# Designing a nanobody against an Aeromonas DUF1413 protein

The target is a DUF1413 domain-containing protein from Aeromonas, and the sequence shown may be just one domain of it.

Target sequence: MNMLNTAQIAQAQQLVDNMAKGTYTVKQIFGTSWANVPKKNLYGKCFKDAVMNGKINNIGFNTIKSNNHNVYDIK

Starting nanobody (VHH): QVQLQESGGGLVQAGGSLRLSCAASGSISSINRMGWYRQAPGKQRELLASISSDGDTNYADSVKDRFTISRDNAKNTVYLQINSLKPEDTAVYYCNSLVLLPSGSFRQYWGQGTQVTVSS

Predicted starting complex, target first:
Amino acid sequence: MNMLNTAQIAQAQQLVDNMAKGTYTVKQIFGTSWANVPKKNLYGKCFKDAVMNGKINNIGFNTIKSNNHNVYDIK
Amino acid sequence: QVQLQESGGGLVQAGGSLRLSCAASGSISSINRMGWYRQAPGKQRELLASISSDGDTNYADSVKDRFTISRDNAKNTVYLQINSLKPEDTAVYYCNSLVLLPSGSFRQYWGQGTQVTVSS
């Protein structure tokens, strides 16, 4: 997996669309469905790339609060 | 198949409180999260609060100091406590569930809504 495929983008978009405005990790966005994600570190990297390249709507990478783990702003 | 039944709406004076309930039935084991939305006349439906199946809560900034979402796992019921009600909170309140399908995609299920009317 070098990047999220179309189905993974659609899945991520559905999760984002059902989160209240706020700041979250990808694990928090997935909730209990995070258990179904294979290769979580690789997925997290590809998710960040998808967000930064505008593939997922209404979400942005939070450069200020992202330190040792990535966090995202949902609007 | 998930069925959602809201209750607890009604007429209340400004400053009052209500507790909304949403009972889930059917194929509930695949629910990722449940949430409360509202829609006022002429407005878009807005997400107010959600709770994941493992208990994490999330709130819209507009309501997080007045509304509290909670869950009773034994009853498969989610609650929205709505305090310090204002006339602008008048809306139909909808329960929603986000359900993981075997395909890996998600499906939303909606209740029929419960009316909340706040008088001055």

The site spans a helix bearing the target's Q11, Q14, L15 and N18, a loop through M19 and A20, the strand residue Y24, and a mostly helical stretch from Q28 to N36. The nanobody meets it with all three CDR loops and part of its framework. Numbering is sequential along each chain and follows no antibody scheme.

The structures and binding effects described here all come from prediction, and none has been measured. Each design is built on and compared with the reference, the best design so far, which is initially the starting nanobody.

## 1. Y59F

The binder's Y59, in CDR2, only grazes the target's A20 and K21. With phenylalanine there, the model finds binding about as likely as before, and the reference stays. F59 grazes the same residues, so the hydroxyl seems dispensable. Elsewhere, the binder's S53 loses a hydrogen bond to the target's T32.

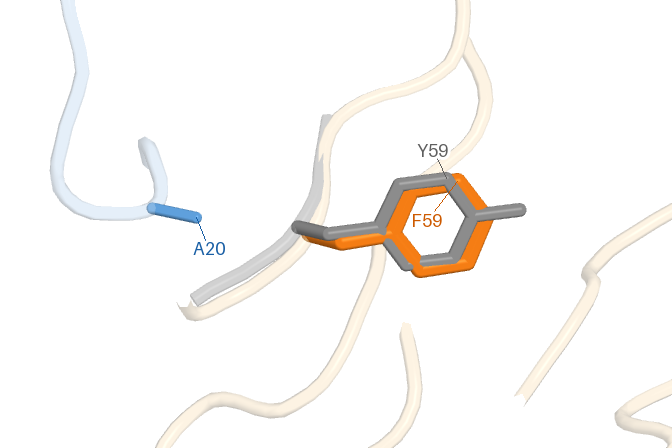
Y59F beside the target's A20, with the old side chain gray, the new one orange and target residues blue. Throughout, dashed lines are the polar contacts of just the one model drawn; the description keeps to bonds found in a majority of the models.

## 2. N58V

N58, also in CDR2, rests against the target's Y24. The valine design is far less likely to bind, by the model, and is dropped. No reliable pose emerges, so its contacts cannot be read. Valine may fit poorly because it branches near the backbone and lacks the polar amide.

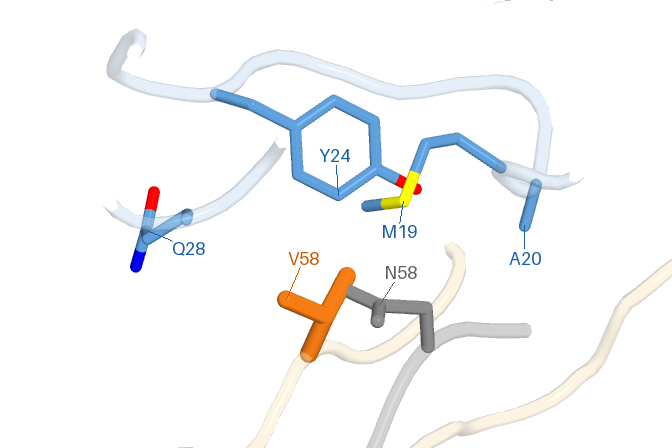
N58V with the target's M19, A20, Y24 and Q28.

## 3. R33L

In CDR1, the binder's R33 hydrogen-bonds to the backbone of the target's N18 and I29 and lies against M19. Leucine makes predicted binding far less likely, and the model cannot place the nanobody with confidence. Backbone carbonyls accept hydrogen bonds, and a short hydrocarbon side chain has none to donate, which probably explains the loss.

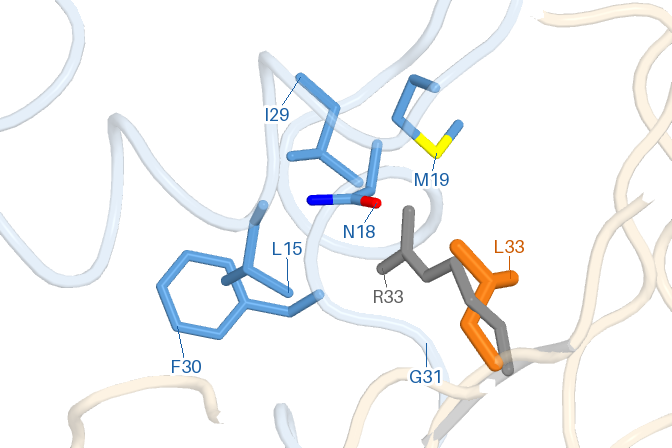
R33L laid onto the earlier pose, with the target's L15, N18, M19, I29, F30 and G31.

## 4. F106Y

The binder's F106, in CDR3, nestles against the target's Q11, Q14 and L15, while its backbone hydrogen-bonds to Q14. By the model, tyrosine leaves the nanobody much less likely to bind. The pose becomes uncertain. The only addition is a hydroxyl, which suggests that the ring's tip has little spare room or no polar partner.

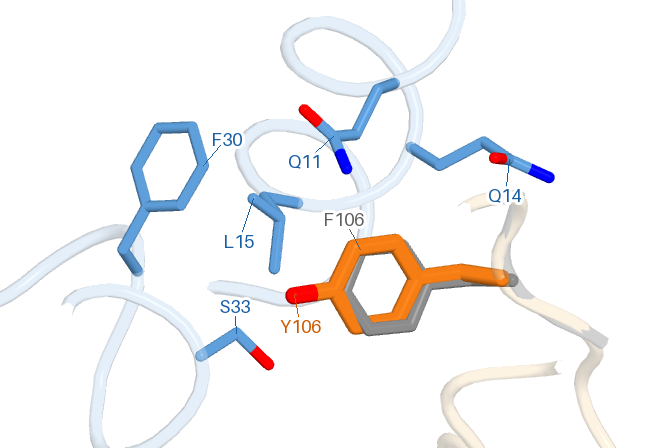
F106Y laid onto the earlier pose, with the target's Q11, Q14, L15, F30 and S33.

## 5. S105L

Next door in CDR3, S105 just brushes the target's Q14. The leucine design is more likely to bind, by the model, and becomes the reference. L105 lies against the target's A10 and Q11, apparently covering helix surface that serine cannot reach. Even a polar residue such as glutamine offers methylene groups for this kind of packing.

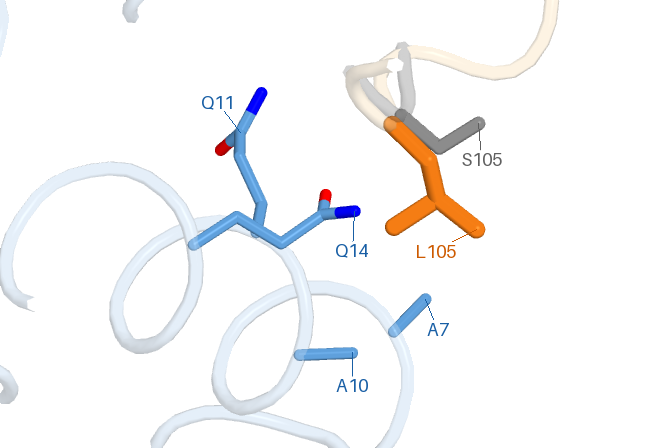
S105L with the target's A7, A10, Q11 and Q14.

## 6. N32H

The binder's N32, in CDR1, hydrogen-bonds to the target's S33 and to the backbone of F30. With histidine, the model judges binding far less likely and finds no dependable pose. Histidine can form hydrogen bonds too, but its bulkier ring probably cannot present them where the small amide does.

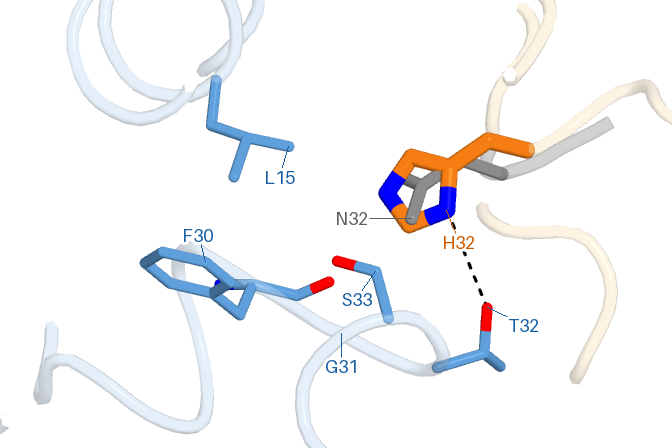
N32H with the target's L15, F30, G31, T32 and S33.

## 7. L105G

The reference's L105 covers the target's A10 and Q11. Replacing it with glycine makes the design less likely to bind in the model, so leucine stays. G105 only skims the target's Q14, much as serine did. Both small residues trail leucine, supporting the idea that the benefit comes from side-chain packing.

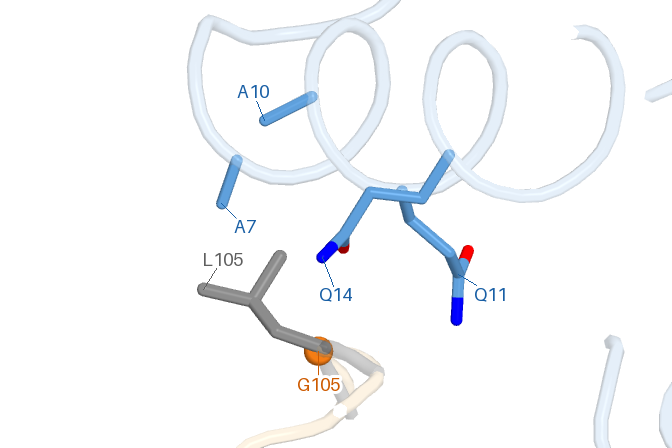
L105G with the target's A7, A10, Q11 and Q14.

## 8. D54T

D54, in CDR2, leans on the target's T32. The model rates the threonine design less likely to bind, and aspartate is kept. T54 still leans on the same residue, so the contacts do not explain the decline.

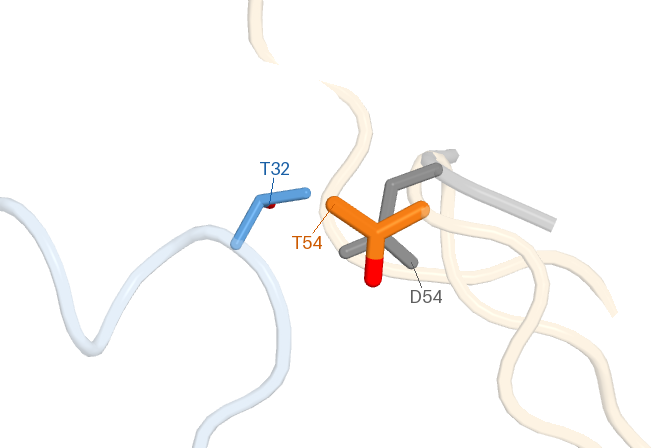
D54T beside the target's T32.

## 9. Q108A

The binder's Q108, in CDR3, makes only glancing contact with the target's N18. Alanine here is far less likely to bind, by the model. A108 has no lasting contact with the target, but so small a change hardly accounts for so large a drop. Glutamine may help hold CDR3 in shape.

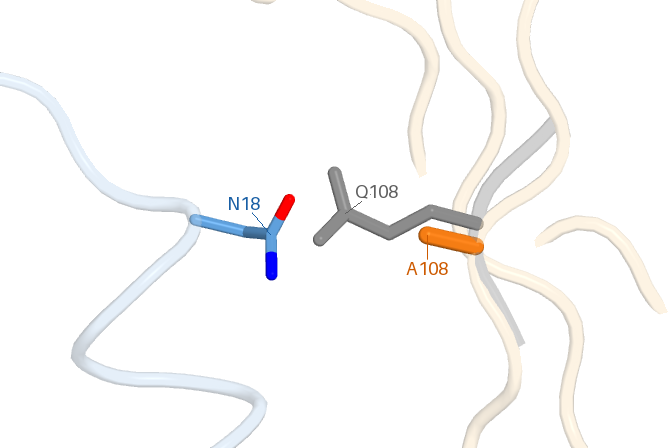
Q108A beside the target's N18.

## 10. R33K

This substitution keeps the positive charge of the binder's R33, which bonds to the target's backbone at N18 and I29. Predicted binding becomes much less likely, with no trustworthy pose. Since leucine also fares badly, the need seems to be arginine's broad guanidinium group, which can bridge separate carbonyls in a way lysine's amine may not.

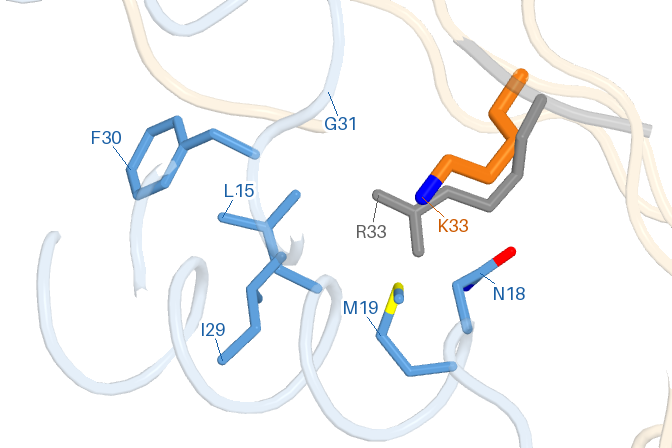
R33K with the target's L15, N18, M19, I29, F30 and G31.

## 11. L101T

L101, in CDR3, has no persistent contact with the target. Threonine leaves the modelled likelihood of binding essentially unchanged, and the reference stands. T101 also stays clear of the target, which probably explains the tolerance.

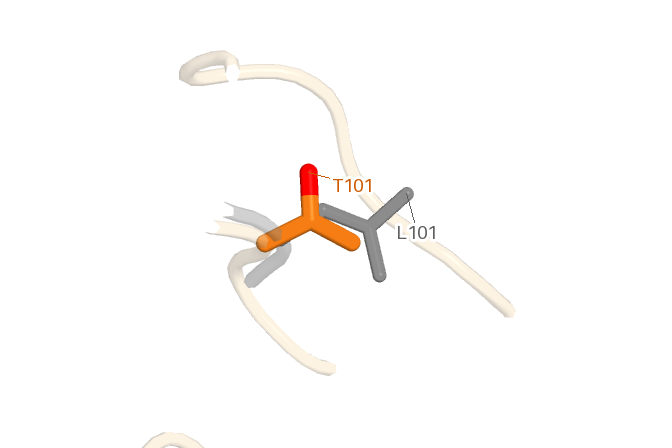
L101T, with no target residue close enough to be drawn.

## 12. N58D

The binder's N58, lying against the target's Y24, becomes aspartate, similar in shape but negatively charged. The result is far less likely to bind, by the model, and its pose is unresolved. Valine and aspartate both lack the amide NH2, so this position may need a neutral, polar group that can donate a hydrogen bond.

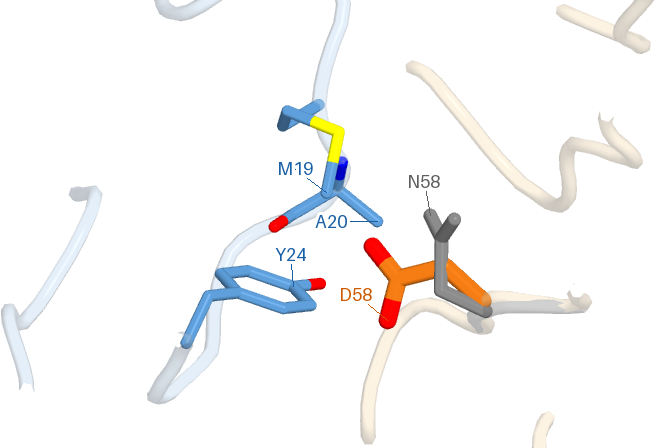
N58D laid onto the earlier pose, with the target's M19, A20 and Y24.

## 13. S53G

S53, in CDR2, hydrogen-bonds to the target's T32. With glycine, the model finds the nanobody more likely to bind, and the new reference carries S105L/S53G. G53 gives up the bond and only grazes T32, so the contacts do not account for the gain. Glycine's backbone freedom may let the loop settle more comfortably.

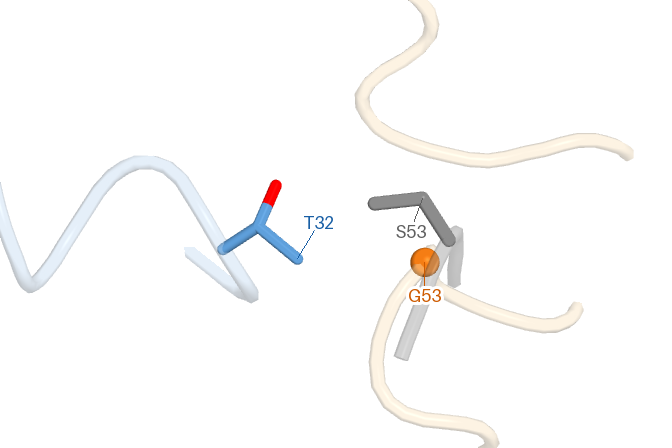
S53G beside the target's T32.

## 14. F106S

Serine replaces the binder's F106, whose ring sits against the target's helix around Q14 and L15. The model considers this design far less likely to bind and cannot settle on a pose. Serine presumably leaves the hydrophobic patch uncovered. Together with the tyrosine result, this suggests a close fit to a nonpolar ring.

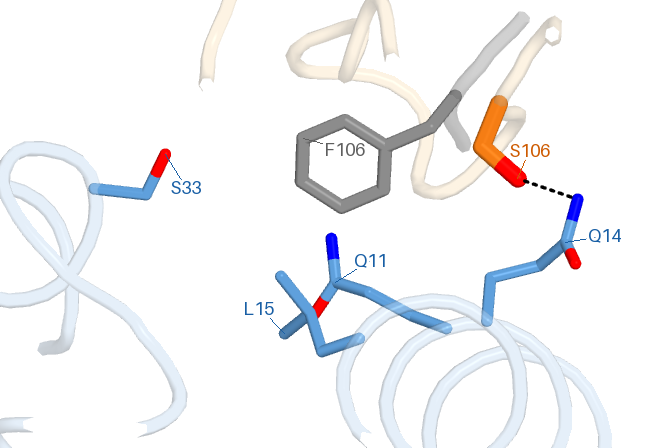
F106S with the target's Q11, Q14, L15 and S33.

## 15. D56F

D56, in CDR2, makes no sustained contact with the target. Phenylalanine makes the design far more likely to bind, by the model, and the reference becomes S105L/S53G/D56F. F56 packs against the target's M19, Y24 and Q28, and the binder's N58 now touches M19 too. Methionine and tyrosine are good partners for an aromatic ring, which probably buries surface that the small, charged aspartate left unused.

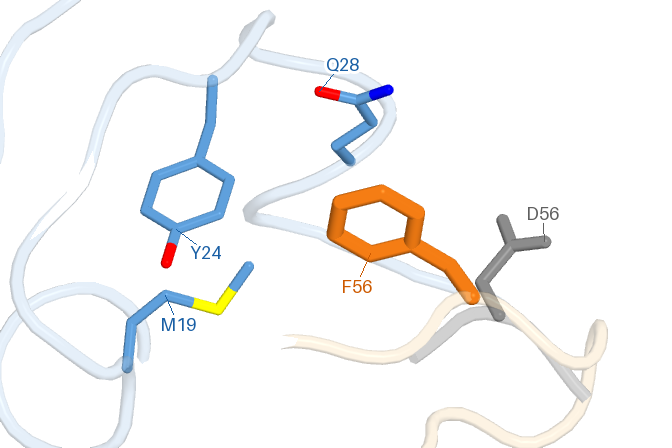
D56F with the target's M19, Y24 and Q28.

## 16. N32D

Aspartate replaces the binder's N32, which bonds to the target's S33 and F30 backbone. By the model, binding is far less likely. D32 keeps the bond to S33 but loses the one to F30, plausibly because a carboxylate cannot donate to a carbonyl. The binder's R33 shifts its backbone bonds from the target's L15 and N18 to F30, and the binder's L47 gains contact with N18. Read alongside histidine, this points to a need for both asparagine's size and its donor group.

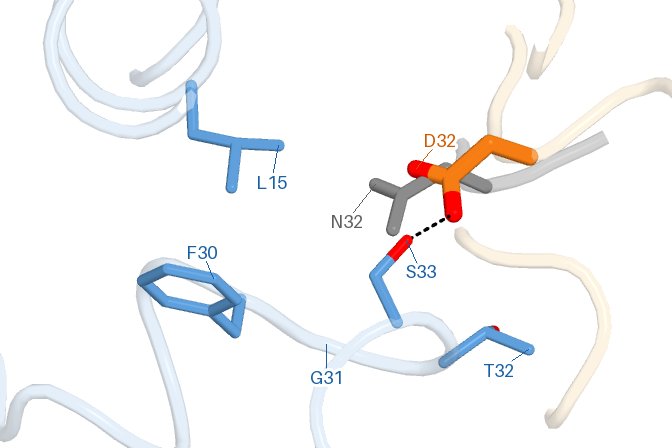
N32D with the target's L15, F30, G31, T32 and S33.

## 17. L100E

L100, in CDR3, lightly touches the target's S33 and N36. The glutamate design is about as likely to bind as the reference, by the model, and is not carried forward. E100 hydrogen-bonds to both residues, and the binder's Q108 gains a bond to the target's N18. However, the binder's R33 loses its bond to the target's L15 backbone, and N58 loses contact with the target's M19. These losses, and the cost of stripping water from a charge, may cancel the gains.

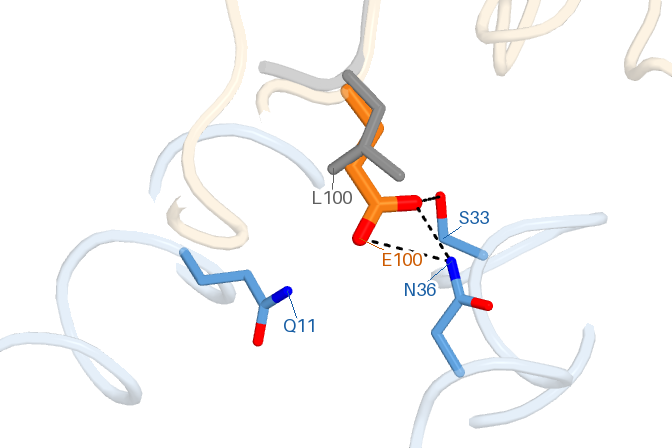
L100E with the target's Q11, S33 and N36.

## 18. F106S

This substitution returns, now in a reference containing G53 and F56, where the binder's F106 lies against the target's Q14 and L15 and bonds to Q14 through its backbone. Once again the model finds binding far less likely and offers no credible pose. The added packing in CDR2 apparently cannot replace this ring.

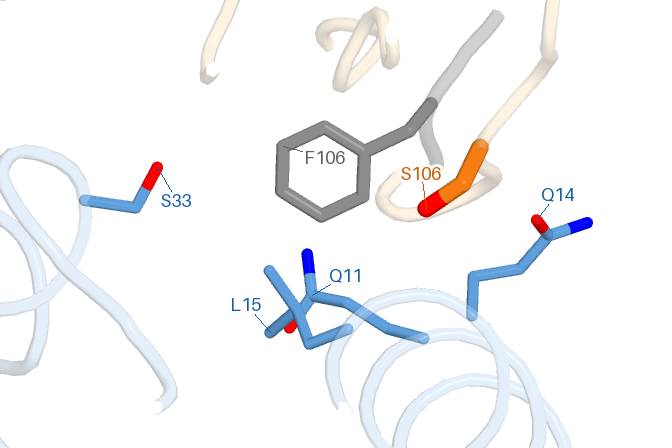
F106S with the target's Q11, Q14, L15 and S33.

## The resulting nanobody

The best design overall is design 15, S53G/D56F/S105L. By the model, it is far more likely to bind than the starting nanobody, and its interface is predicted with confidence.

Final sequence: QVQLQESGGGLVQAGGSLRLSCAASGSISSINRMGWYRQAPGKQRELLASISGDGFTNYADSVKDRFTISRDNAKNTVYLQINSLKPEDTAVYYCNSLVLLPSGLFRQYWGQGTQVTVSS

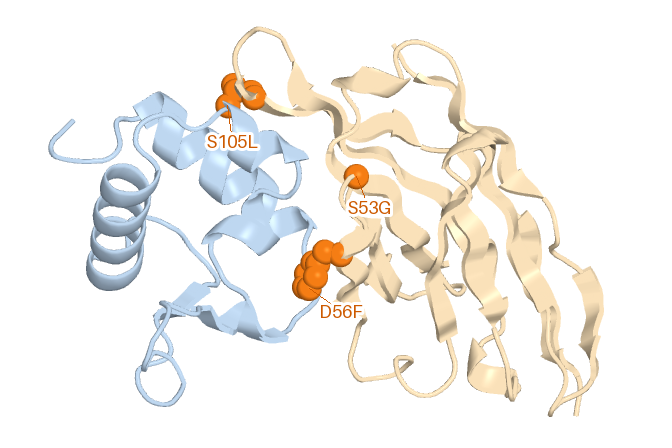
The whole final complex, with the target pale blue, the binder pale orange and the side chains that differ from the start as orange spheres.

## What this target wants from a binder

The predictions favor precise hydrogen-bond donors facing the target's backbone. The binder's R33 reaches the backbone of the target's L15, N18 and I29, while N32 engages the target's F30 backbone and S33. The binder's N58 packs against the target's M19 and Y24 and, in the final design, bonds to the A20 backbone, consistent with a need for its amide.

Around these, the predictions favor well-fitted hydrophobic side chains: phenylalanine at binder position 106 against the target's Q14 and L15, leucine at 105 over A10, Q11 and Q14, and phenylalanine at 56 on M19, Y24 and Q28. They also prefer glycine at 53, aspartate at 54 and glutamine at 108, for reasons the contacts leave unclear. The binder's Y37, L47, L98 and G104 complete the interface but are untested, while positions 59, 100 and 101 tolerate the substitutions tried.

The predictions argue against shrinking the binder's side chains at 105, 106 or 108, and against even conservative substitutions such as R33K, N32D, N58D and F106Y. Extra hydrogen bonds alone bring no assured benefit. The largest predicted gain comes from keeping the polar anchors intact and placing an aromatic ring on the uncovered hydrophobic surface beside them.